# Reading an antibody interface on a TIR domain-containing protein

The target is a TIR domain-containing protein from Acuticoccus, and the binder is an antibody Fv, numbered sequentially along each chain.

Target sequence: MAVHGVFISSKSKDGGAIDRALRERFSEVYRVGVEFWLVDTARDADQLAAVMRPALSSSDKMFVAALTRDTFSMLSSAARLWLTAPGRGWNERRDGRGLEAGAETPLAFAVAA

Starting design: VH: EVKLVESGGDLVKPGGSLKLSCAASGFTFSDYFMSWVRQTPDKRLEWVATINPYGYRTYYPDSVKGRFTISRDNAKNTLYLQMSSLKSEDTAMYYCARGDERIPFLLAYWGQGTTVTVSS VL: DIELTQSPSSLTVTAGEKVTMSCKSSQSLLSPYDKLTFLTWYQQKPGQPPKLLIYWVSNRYSGVPDRFTGSGSGRDFTLTISSVQAEDLAVYYCQNSDFSPQTFGAGTKLELK

In silico complex, binder last:
Amino acid sequence: MAVHGVFISSKSKDGGAIDRALRERFSEVYRVGVEFWLVDTARDADQLAAVMRPALSSSDKMFVAALTRDTFSMLSSAARLWLTAPGRGWNERRDGRGLEAGAETPLAFAVAA
Amino acid sequence: EVKLVESGGDLVKPGGSLKLSCAASGFTFSDYFMSWVRQTPDKRLEWVATINPYGYRTYYPDSVKGRFTISRDNAKNTLYLQMSSLKSEDTAMYYCARGDERIPFLLAYWGQGTTVTVSS
Amino acid sequence: DIELTQSPSSLTVTAGEKVTMSCKSSQSLLSPYDKLTFLTWYQQKPGQPPKLLIYWVSNRYSGVPDRFTGSGSGRDFTLTISSVQAEDLAVYYCQNSDFSPQTFGAGTKLELK
């Protein structure tokens, strides 16, 4: 599981159609902006992109990257609740599970270990 | 039109190595996922490896992981399979296959195959 | 690893008859995170490489005749040929066409009497 940033730009499809296609394929989707989504999935970036490509036209642009928690955001309260949900895939554990909330020092100190 | 031509199949002894090639034409090679699939003498199909368009992400089944390496040269429109530590169960017809344009993990186009025989 | 069991191993029918063949998975192919099922069918005629017929359970690939129908869900999948024709003489393989691991069934050989 990992949280992915997904950028999709289309001349032929509106963002609502793309948002619906993402939600038809993935359960954990948050639309941040007109062309930008967050997707929490077990798929890698190539797999995520591949299952989305049939919903897009050949001229559409797509960029997908798996994210770490080393991010900054000034987003809505709803976006922060989604990003900080206990089950988010970027909450790393030894077996690829997320970190437990409040169980560790700040990430910057943990990375030095 | 899409063309895939495999080469490099040979008779080798167990423990040996072999490098297969697949020459691609009729499409923009660098846009596609590419795969190797083999068919054993009993007609079973086995997926062997897949590589992404840029060449940095690869996928293998456990049966070949660590022994086989898929690679590509997008400037030469060529897919490769480096095989090492070959075993008798690796005896098969090896197909090069291209992913579909819209659904990249579907093996839409296949070559004619090249035969690898591993025996003492 | 996901195993696919095809049955029967072979069958013989008269041209014009309906044919049904089964592919059963050792695990459910439906993922709660992906909402897709990558069950794919191939046709292989003698001396030829496999040819794509059906993808994602029930979608006919381009150029595939309407007499071919895929169905199923979870672990149980079916390929149906509504009116078998002479050119349908082949071995039919099902595949879990997810990125990794991809697995094939052993095939069902169709013969015309």
């Amino acid at each position: 599981m990992a949280v992915h940033g997904v950028f999709i730009s289309s001349k032929s499809k509106d963002g609502g159609a793309i948002d619906r296609a993402l939600r038809e394929r993935f359960s954990e989707v948050y639309r941040v902006g007109v062309e930008f989504w967050l997707v929490d999935t077990a798929r890698d970036a190539d797999q995520l992109a591949a299952v989305m490509r049939p919903a897009l036209s050949s001229s559409d642009k797509m960029f997908v990257a798996a994210l770490t928690r080393d991010t900054f955001s000034m987003l809505s309260s709803a976006a922060r609740l989604w990003l900080t949900a206990p089950g988010r895939g970027w909450n790393e554990r030894r077996d690829g599970r997320g970190l437990e909330a409040g169980a560790e020092t700040p990430l910057a100190f943990a990375v030095a270990a | 039109e899409v063309k895939l031509v495999e080469s490099g199949g040979d008779l080798v002894k167990p423990g040996g190595s072999l490098k297969l090639s697949c020459a691609a034409s009729g499409f923009t090679f660098s846009d596609y996922f590419m795969s190797w699939v083999r068919q054993t003498p009993d007609k079973r199909l086995e997926w062997v490896a897949t590589i992404n368009p840029y060449g940095y992400r690869t996928y293998y089944p456990d049966s070949v992981k660590g022994r086989f390496t898929i690679s590509r040269d997008n400037a030469k429109n060529t897919l490769y399979l480096q095989m090492s530590s070959l075993k008798s169960e690796d005896t098969a017809m090896y197909y090069c296959a291209r992913g579909d344009e819209r659904i990249p993990f579907l093996l839409a186009y296949w070559g004619q195959g090249t035969t690898v025989t591993v025996s003492s | 690893d996901i195993e696919l069991t095809q049955s029967p191993s072979s069958l013989t029918v008269t041209a014009g008859e309906k044919v049904t063949m089964s592919c059963k998975s050792s695990q459910s192919l439906l993922s709660p995170y992906d909402k897709l099922t990558f069950l794919t069918w191939y046709q292989q005629k003698p001396g030829q490489p496999p040819k794509l017929l059906i993808y994602w359970v029930s979608n006919r690939y381009s150029g595939v005749p309407d007499r071919f129908t895929g169905s199923g869900s979870g672990r149980d999948f079916t390929l149906t040929i509504s009116s078998v024709q002479a050119e349908d003489l082949a071995v039919y393989y099902c595949q879990n066409s997810d990125f990794s691991p991809q697995t094939f069934g052993a095939g069902t050989k169709l013969e015309l009497k």

Every structure and every effect on binding described here is computed from models, and none has been tested in the laboratory.

## Heavy-chain CDR-H3 and the light-chain loops

The first mutant carries two substitutions, heavy-chain Pro104Thr and light-chain Asp98Asn. Pro104 packs against the target's Ala50, and Asp98 forms a salt bridge with the target's Arg43. What happens when both become polar and uncharged?

Result: the modelled interaction gets stronger, and both substitutions are carried forward. Thr104 only grazes Ala50 and Arg53, while Asn98 keeps hold of Arg43 through a hydrogen bond. Light-chain Asp34 also gains packing on the target's Val51. The pair was tested together, so neither can claim the gain.

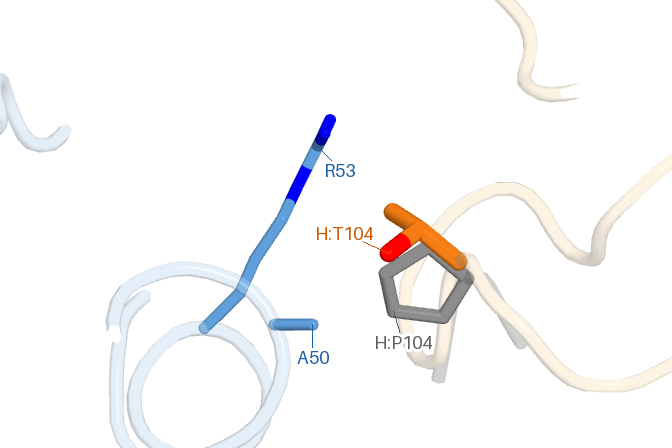
Heavy-chain Pro104Thr beside the target's Ala50 and Arg53, with the old side chain in gray, the new one in orange and target residues in blue. Only one of the repeated predictions is pictured each time, with dashes for its possible hydrogen bonds; only those that persist from model to model count as bonds in the text.

The next mutant combines light-chain Phe38Leu, Asn98Thr and Phe99Arg. Phe38 packs on the target's Val51, Asn98 hydrogen-bonds to Arg43, and Phe99 lies against Arg43, Gln47, Ala50 and Val51. Can an arginine stand in for that second phenylalanine?

Result: this mutant comes out behind in the prediction, and the best design so far stays. The modelled pose shifts, Arg99 now packs on the target's Thr105, and Leu38 and Thr98 make only slight contact. A likely reason is that a positive charge is a poor neighbor for Arg43.

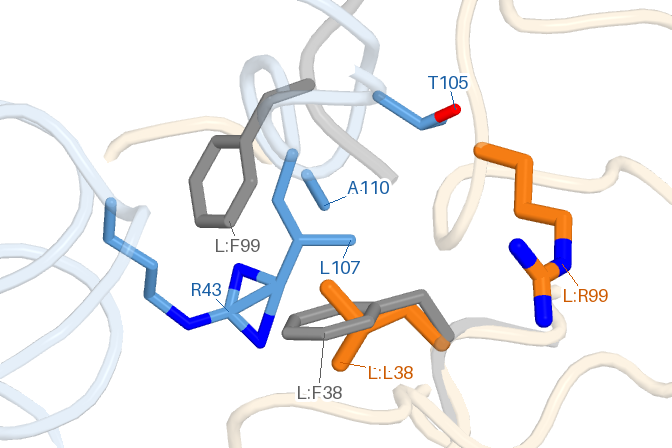
Light-chain Phe99Arg and Phe38Leu near the target's Arg43, Thr105, Leu107 and Ala110, with the old binder laid onto the new pose.

## Light-chain CDR-L1

Light-chain Tyr33Glu is a single substitution. Tyr33 packs on the target's Met1 and Ala42. Does an acidic side chain do better there than an aromatic one?

Result: the prediction puts the two about level, so Tyr33 stays. Glu33's side chain hydrogen-bonds to the backbone of Ala42 and still packs on that residue. Meanwhile light-chain Lys35 loses its hydrogen bond to the backbone of Arg23 and its packing on Arg25. The gain and the losses may roughly cancel.

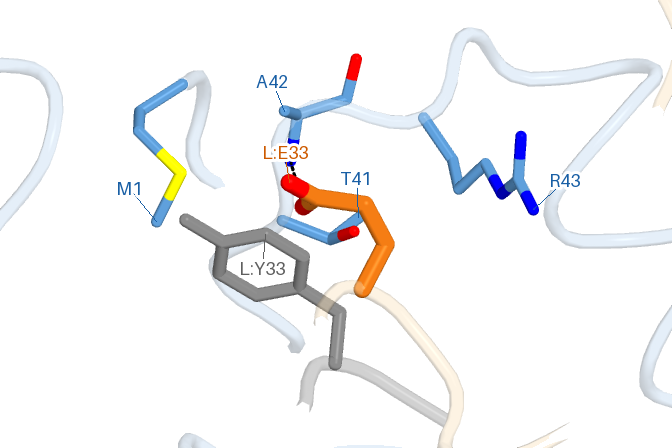
Light-chain Tyr33Glu with the target's Met1, Thr41, Ala42 and Arg43.

What if the same position becomes a small hydrophobic residue instead? This mutant joins light-chain Tyr33Val with light-chain Ser31His and heavy-chain Phe105Ile. Tyr33 packs on Met1 and Ala42, Ser31 makes slight contact with Arg43, and Phe105 packs on Ala50.

Result: the modelled interaction gets far weaker, and none of the three is kept. The model finds no binding arrangement it can trust, so there are no new contacts to read. Both Val33 and Ile105 give up an aromatic ring, which may matter, but the trial can't separate the three.

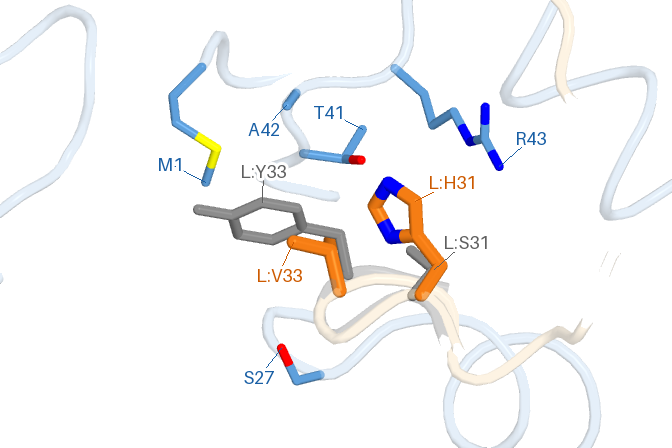
Light-chain Tyr33Val and Ser31His with the target's Met1, Ser27, Thr41, Ala42 and Arg43.

## CDR-H2, CDR-L1 and CDR-L3 against the charged patch

Heavy-chain Tyr59Glu is paired with light-chain Phe99Trp. Tyr59 hydrogen-bonds to the target's Asp44 and packs on it, while Phe99 covers Arg43, Gln47, Ala50 and Val51. Is there room for a new charge and a larger ring?

Result: far behind in the prediction, so the best design so far is unchanged. The complex is no longer placed reliably. Glu59 would set a negative charge near Asp44, a plausible source of trouble, though the tryptophan could share the blame.

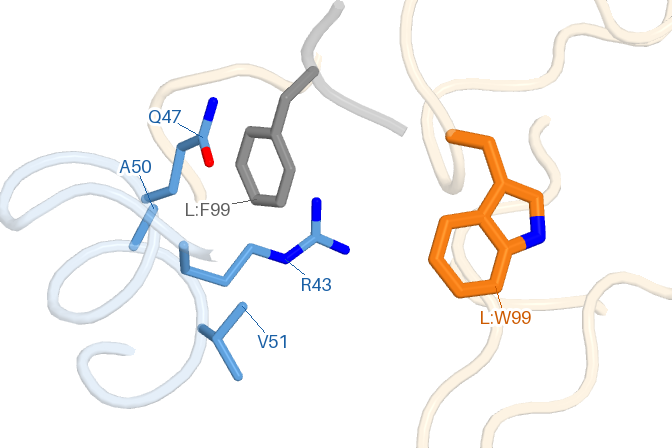
Light-chain Phe99Trp, laid onto the earlier design's pose, with the target's Arg43, Gln47, Ala50 and Val51.

Now two neighbors on the light chain change, Ser31Asp and Asp34Gln. Ser31 touches Arg43 lightly. Asp34 does more: it forms a salt bridge with Arg43, packs on Phe26 and Val51, and shares a backbone-to-backbone hydrogen bond with Arg25. Can the negative charge move from position 34 to position 31?

Result: the modelled interaction gets far weaker, and both substitutions are dropped. No dependable pose remains to show where the new side chains go. The loss of Asp34's charge opposite Arg43 is the likelier cause, but the two were not tested apart.

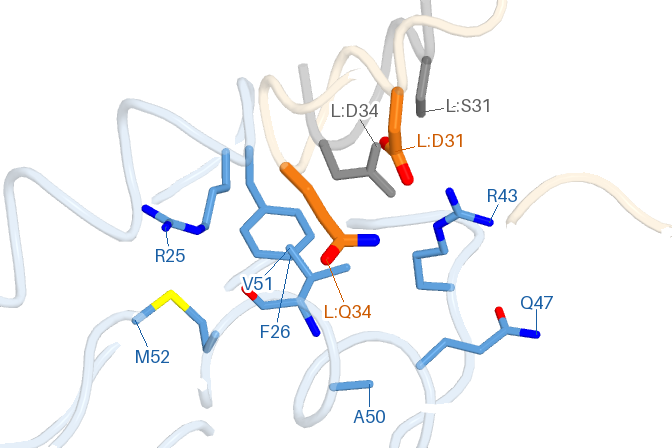
Light-chain Asp34Gln and Ser31Asp, laid onto the earlier design's pose, with the target's Arg25, Phe26, Arg43, Gln47, Ala50, Val51 and Met52.

How much can be trimmed at once? This mutant has heavy-chain Arg57Ser with light-chain Trp56Leu and Phe99Val. Arg57 packs on and forms salt bridges with the target's Asp44 and Asp46, Trp56 packs on Pro54, and Phe99 spans Arg43, Gln47, Ala50 and Val51.

Result: it falls far behind in the prediction, and the best design so far remains. The model cannot settle on a pose. Serine has no charge to offer the two aspartates, which probably hurts, yet two aromatic rings vanish as well.

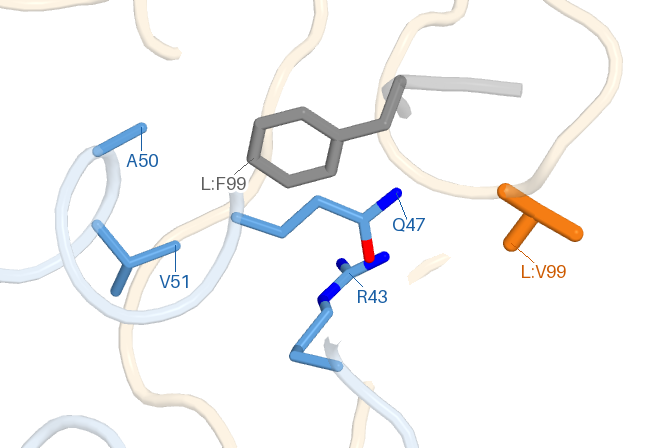
Light-chain Phe99Val, laid onto the earlier design's pose, with the target's Arg43, Gln47, Ala50 and Val51.

The next mutant stays on the light chain with Ser31Lys, Lys35Ala and Phe99Tyr. Ser31 touches Arg43 lightly, and Phe99 packs on Arg43, Gln47, Ala50 and Val51. Lys35's side chain hydrogen-bonds to the backbone of Arg23 and packs on Glu24, Arg25 and Ser27. Will a tyrosine keep what the phenylalanine holds?

Result: the modelled interaction gets weaker, and nothing is carried forward. Tyr99 packs only on Gln47, and Ala35 loses the bond to Arg23, although its backbone still pairs with Arg25. Alanine is probably too short to replace lysine's reach.

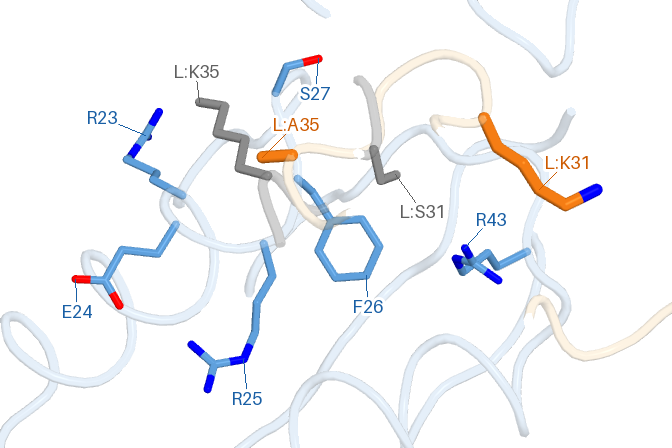
Light-chain Lys35Ala and Ser31Lys with the target's Arg23, Glu24, Arg25, Phe26, Ser27 and Arg43.

## Heavy-chain CDR-H3 at Ala50, Arg53 and Pro54

Three adjacent heavy-chain residues change together: Ile103Glu, Thr104Pro and Phe105Ile. Ile103 packs on the target's Pro54, Thr104 grazes Ala50 and Arg53, and Phe105 packs on Ala50. Does the proline help when it returns in this company?

Result: the mutant comes out far behind in the prediction, so the loop stays as it was. Pro104 does pack on Ala50 and Arg53, and Glu103 still meets Pro54, but Ile105 hardly reaches Ala50. Light-chain Phe99 also loses Arg43 and Val51. These local contacts don't fully explain so large a drop.

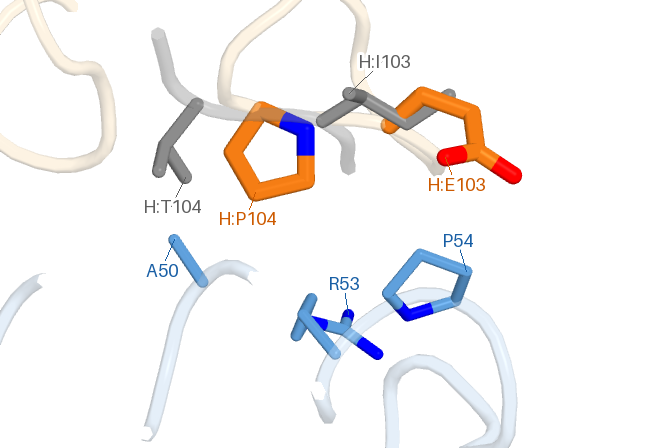
Heavy-chain Thr104Pro and Ile103Glu with the target's Ala50, Arg53 and Pro54.

Heavy-chain Arg102Ile and Leu107Pro now join light-chain Phe38Tyr. Arg102 hydrogen-bonds to the backbone of the target's Pro54 and packs on it, Leu107 has no steady contact with the target, and Phe38 packs on Val51. Is swapping the arginine for a greasy side chain worth the lost hydrogen bond?

Result: the modelled interaction gets stronger, and all three are carried forward. Ile102 still packs on Pro54, and Tyr38 hydrogen-bonds to Arg43. Heavy-chain Glu101 gains a salt bridge with Arg53. Tyrosine adds a polar group to the ring, which may help at Arg43, but the credit is shared among three substitutions.

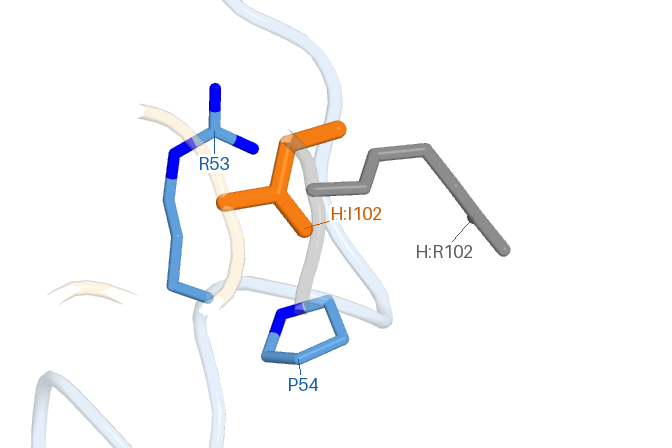
Heavy-chain Arg102Ile with the target's Arg53 and Pro54.

What does a mutant do with heavy-chain Arg57Tyr, Glu101Asp and Ile103Gly? Arg57 forms salt bridges with Asp44 and Asp46. Glu101 has a salt bridge with Arg53 plus a hydrogen bond from its own backbone, and Ile103 packs on Pro54.

Result: far weaker in the model, and the best design so far holds. No trustworthy pose comes back. Tyrosine lacks the positive charge that arginine sets against the aspartates, a likely factor, while glycine also removes the side chain facing Pro54.

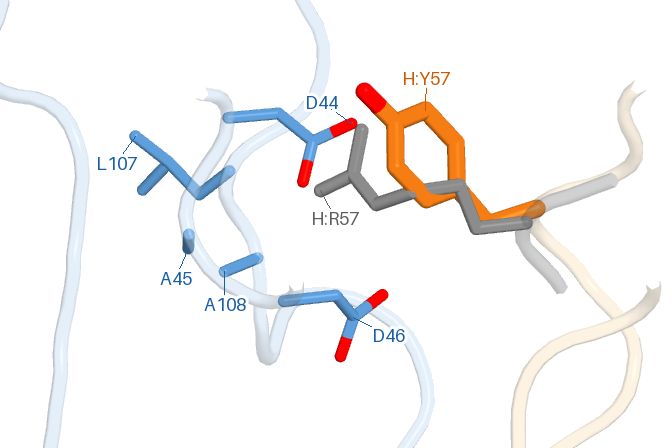
Heavy-chain Arg57Tyr, laid onto the earlier design's pose, with the target's Asp44, Ala45, Asp46, Leu107 and Ala108.

## CDR-L1 again, with CDR-H2 and CDR-L3

Light-chain Tyr33Asn, Lys35Tyr and Phe99Ser come together. Tyr33's backbone hydrogen-bonds to the target's Thr41, and the residue packs on Ala42 and Arg43. Lys35 reaches the backbone of Arg23 and packs on Glu24, Arg25 and Ser27, and Phe99 packs on its usual four residues, Arg43 to Val51. Can the light chain absorb all three?

Result: the prediction drops far behind, and none is kept. The new contacts can't be read from an unreliable pose. Serine is too small to cover what phenylalanine covers, which probably contributes.

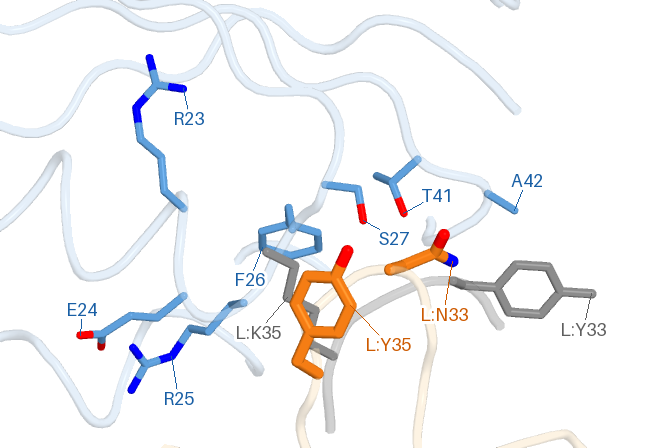
Light-chain Tyr33Asn and Lys35Tyr, laid onto the earlier design's pose, with the target's Arg23, Glu24, Arg25, Phe26, Ser27, Thr41 and Ala42.

Light-chain Tyr33Glu returns as a single substitution, now on a changed background. Tyr33 packs on Ala42 and Arg43, with its backbone bonded to Thr41. Does the new setting alter the answer?

Result: this time the mutant comes out ahead in the prediction, and Glu33 is carried forward. Its side chain hydrogen-bonds to the backbone of Ala42, and it packs on Ala42 and Arg43. Lys35 again loses contacts, but Asp34 regains Val51. A negative charge near Arg43 plausibly helps.

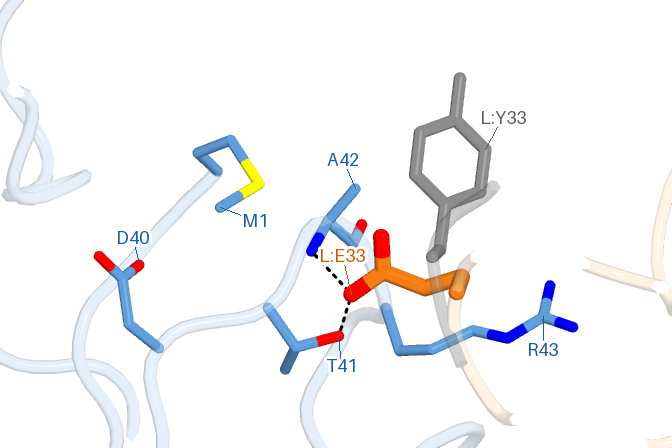
Light-chain Tyr33Glu with the target's Met1, Asp40, Thr41, Ala42 and Arg43.

Heavy-chain Arg57Tyr is tried with light-chain Ser31Asp. Arg57 holds Asp44 and Asp46 through salt bridges, and Ser31 hydrogen-bonds to Arg43. Could an added acid at 31 make up for the missing arginine?

Result: the modelled interaction gets far weaker, and both are dropped. The model again gives no reliable placement. Losing the positive charge opposite two aspartates is the simplest explanation, though Asp31 is not cleared.

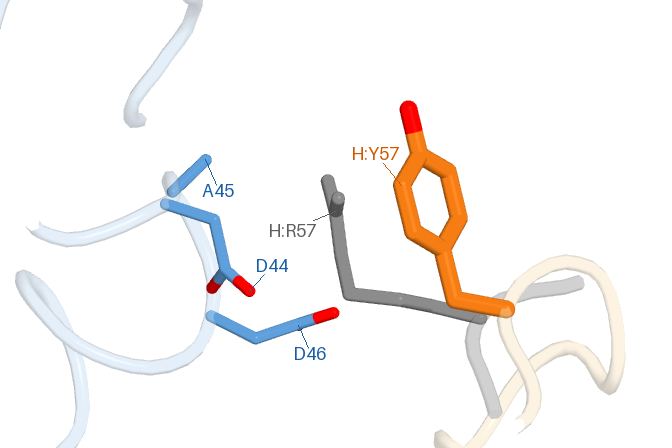
Heavy-chain Arg57Tyr, laid onto the earlier design's pose, with the target's Asp44, Ala45 and Asp46.

Light-chain Glu33Thr is combined with Asn98Asp. Glu33 hydrogen-bonds to the backbone of Ala42 and packs on Ala42 and Arg43, and Asn98 hydrogen-bonds to Arg43. Does it matter which of the two positions carries the acid?

Result: hardly, as the prediction calls it about even, and the best design so far stays. Thr33 keeps the packing but not the hydrogen bond, while Asp98 forms a salt bridge with Arg43. One change may offset the other.

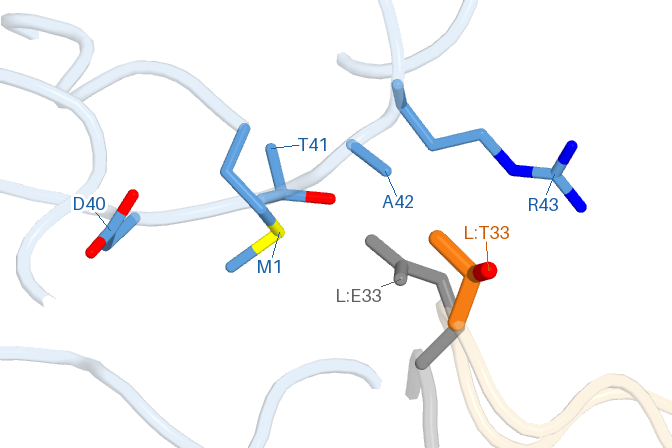
Light-chain Glu33Thr with the target's Met1, Asp40, Thr41, Ala42 and Arg43.

Light-chain Lys35Tyr is tested alone. Lys35 now makes only slight contact with the target, from Arg23 to Ser27. Is there anything left to lose?

Result: yes, the mutant comes out behind in the prediction, and Lys35 stays. Tyr35 touches only Glu24, and lightly. Glu33 loses its packing on Ala42, and Asp34 loses Phe26. Tyrosine lacks the positive charge that lysine can offer Glu24, one possible reason.

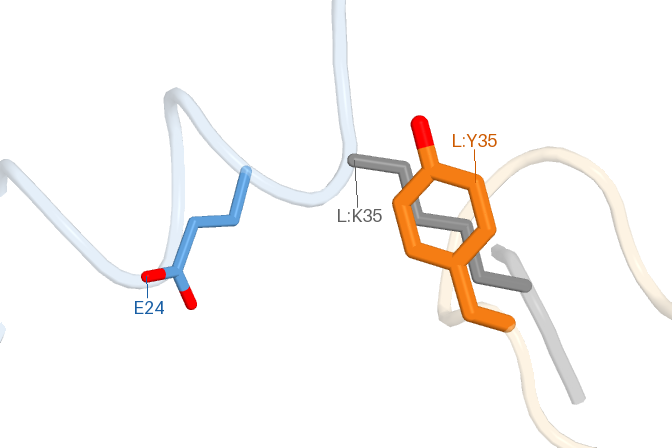
Light-chain Lys35Tyr near the target's Glu24, with the old binder laid onto the new pose.

## The whole interface

The overall best design carries heavy-chain Arg102Ile, Pro104Thr and Leu107Pro with light-chain Tyr33Glu, Phe38Tyr and Asp98Asn. Its modelled interaction is far stronger than the starting design's, though the predicted interface is only moderately confident.

Final design: VH: EVKLVESGGDLVKPGGSLKLSCAASGFTFSDYFMSWVRQTPDKRLEWVATINPYGYRTYYPDSVKGRFTISRDNAKNTLYLQMSSLKSEDTAMYYCARGDEIITFLPAYWGQGTTVTVSS VL: DIELTQSPSSLTVTAGEKVTMSCKSSQSLLSPEDKLTYLTWYQQKPGQPPKLLIYWVSNRYSGVPDRFTGSGSGRDFTLTISSVQAEDLAVYYCQNSNFSPQTFGAGTKLELK

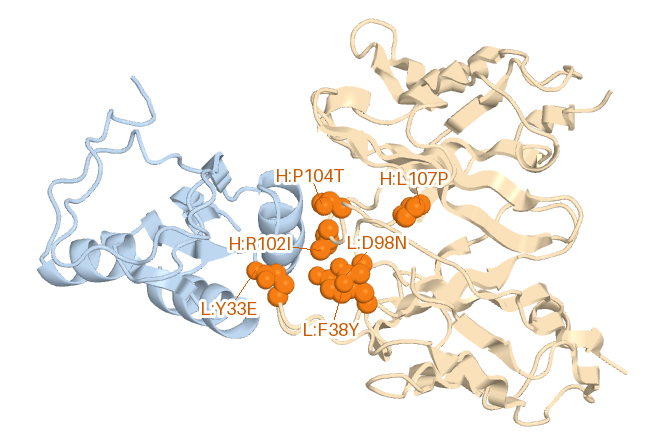
The whole final complex, with the target in pale blue, the binder in pale orange and side chains that differ from the start as orange spheres.

## What this target wants from a binder

The predictions favor matching charge with charge. The target's Asp44 and Asp46 face heavy-chain Arg57, and every mutant without that arginine falls far behind, always alongside other changes. Tyr59 also serves Asp44, and an acid there looks risky.

The target's Arg43 favors acidic or polar light-chain partners: Asp34, Tyr38, and either Asn or Asp at 98. Position 33 accepts Glu, with Thr about level when Asp98 accompanies it. Position 31 is best left as Ser, since His, Lys and Asp all appear in losing combinations.

Light-chain Phe99 is the aromatic centerpiece over Arg43, Gln47, Ala50 and Val51. Arg, Trp, Val, Tyr and Ser all lose there, though never tested alone. Lys35 is worth keeping, as its replacement by Tyr loses even by itself.

On the heavy chain, hydrophobic residues at 102 and 103 suit Pro54, Glu101 pairs with Arg53, and Phe105 looks safer than Ile. Thr104 belongs to the better designs, but its own share remains unproven.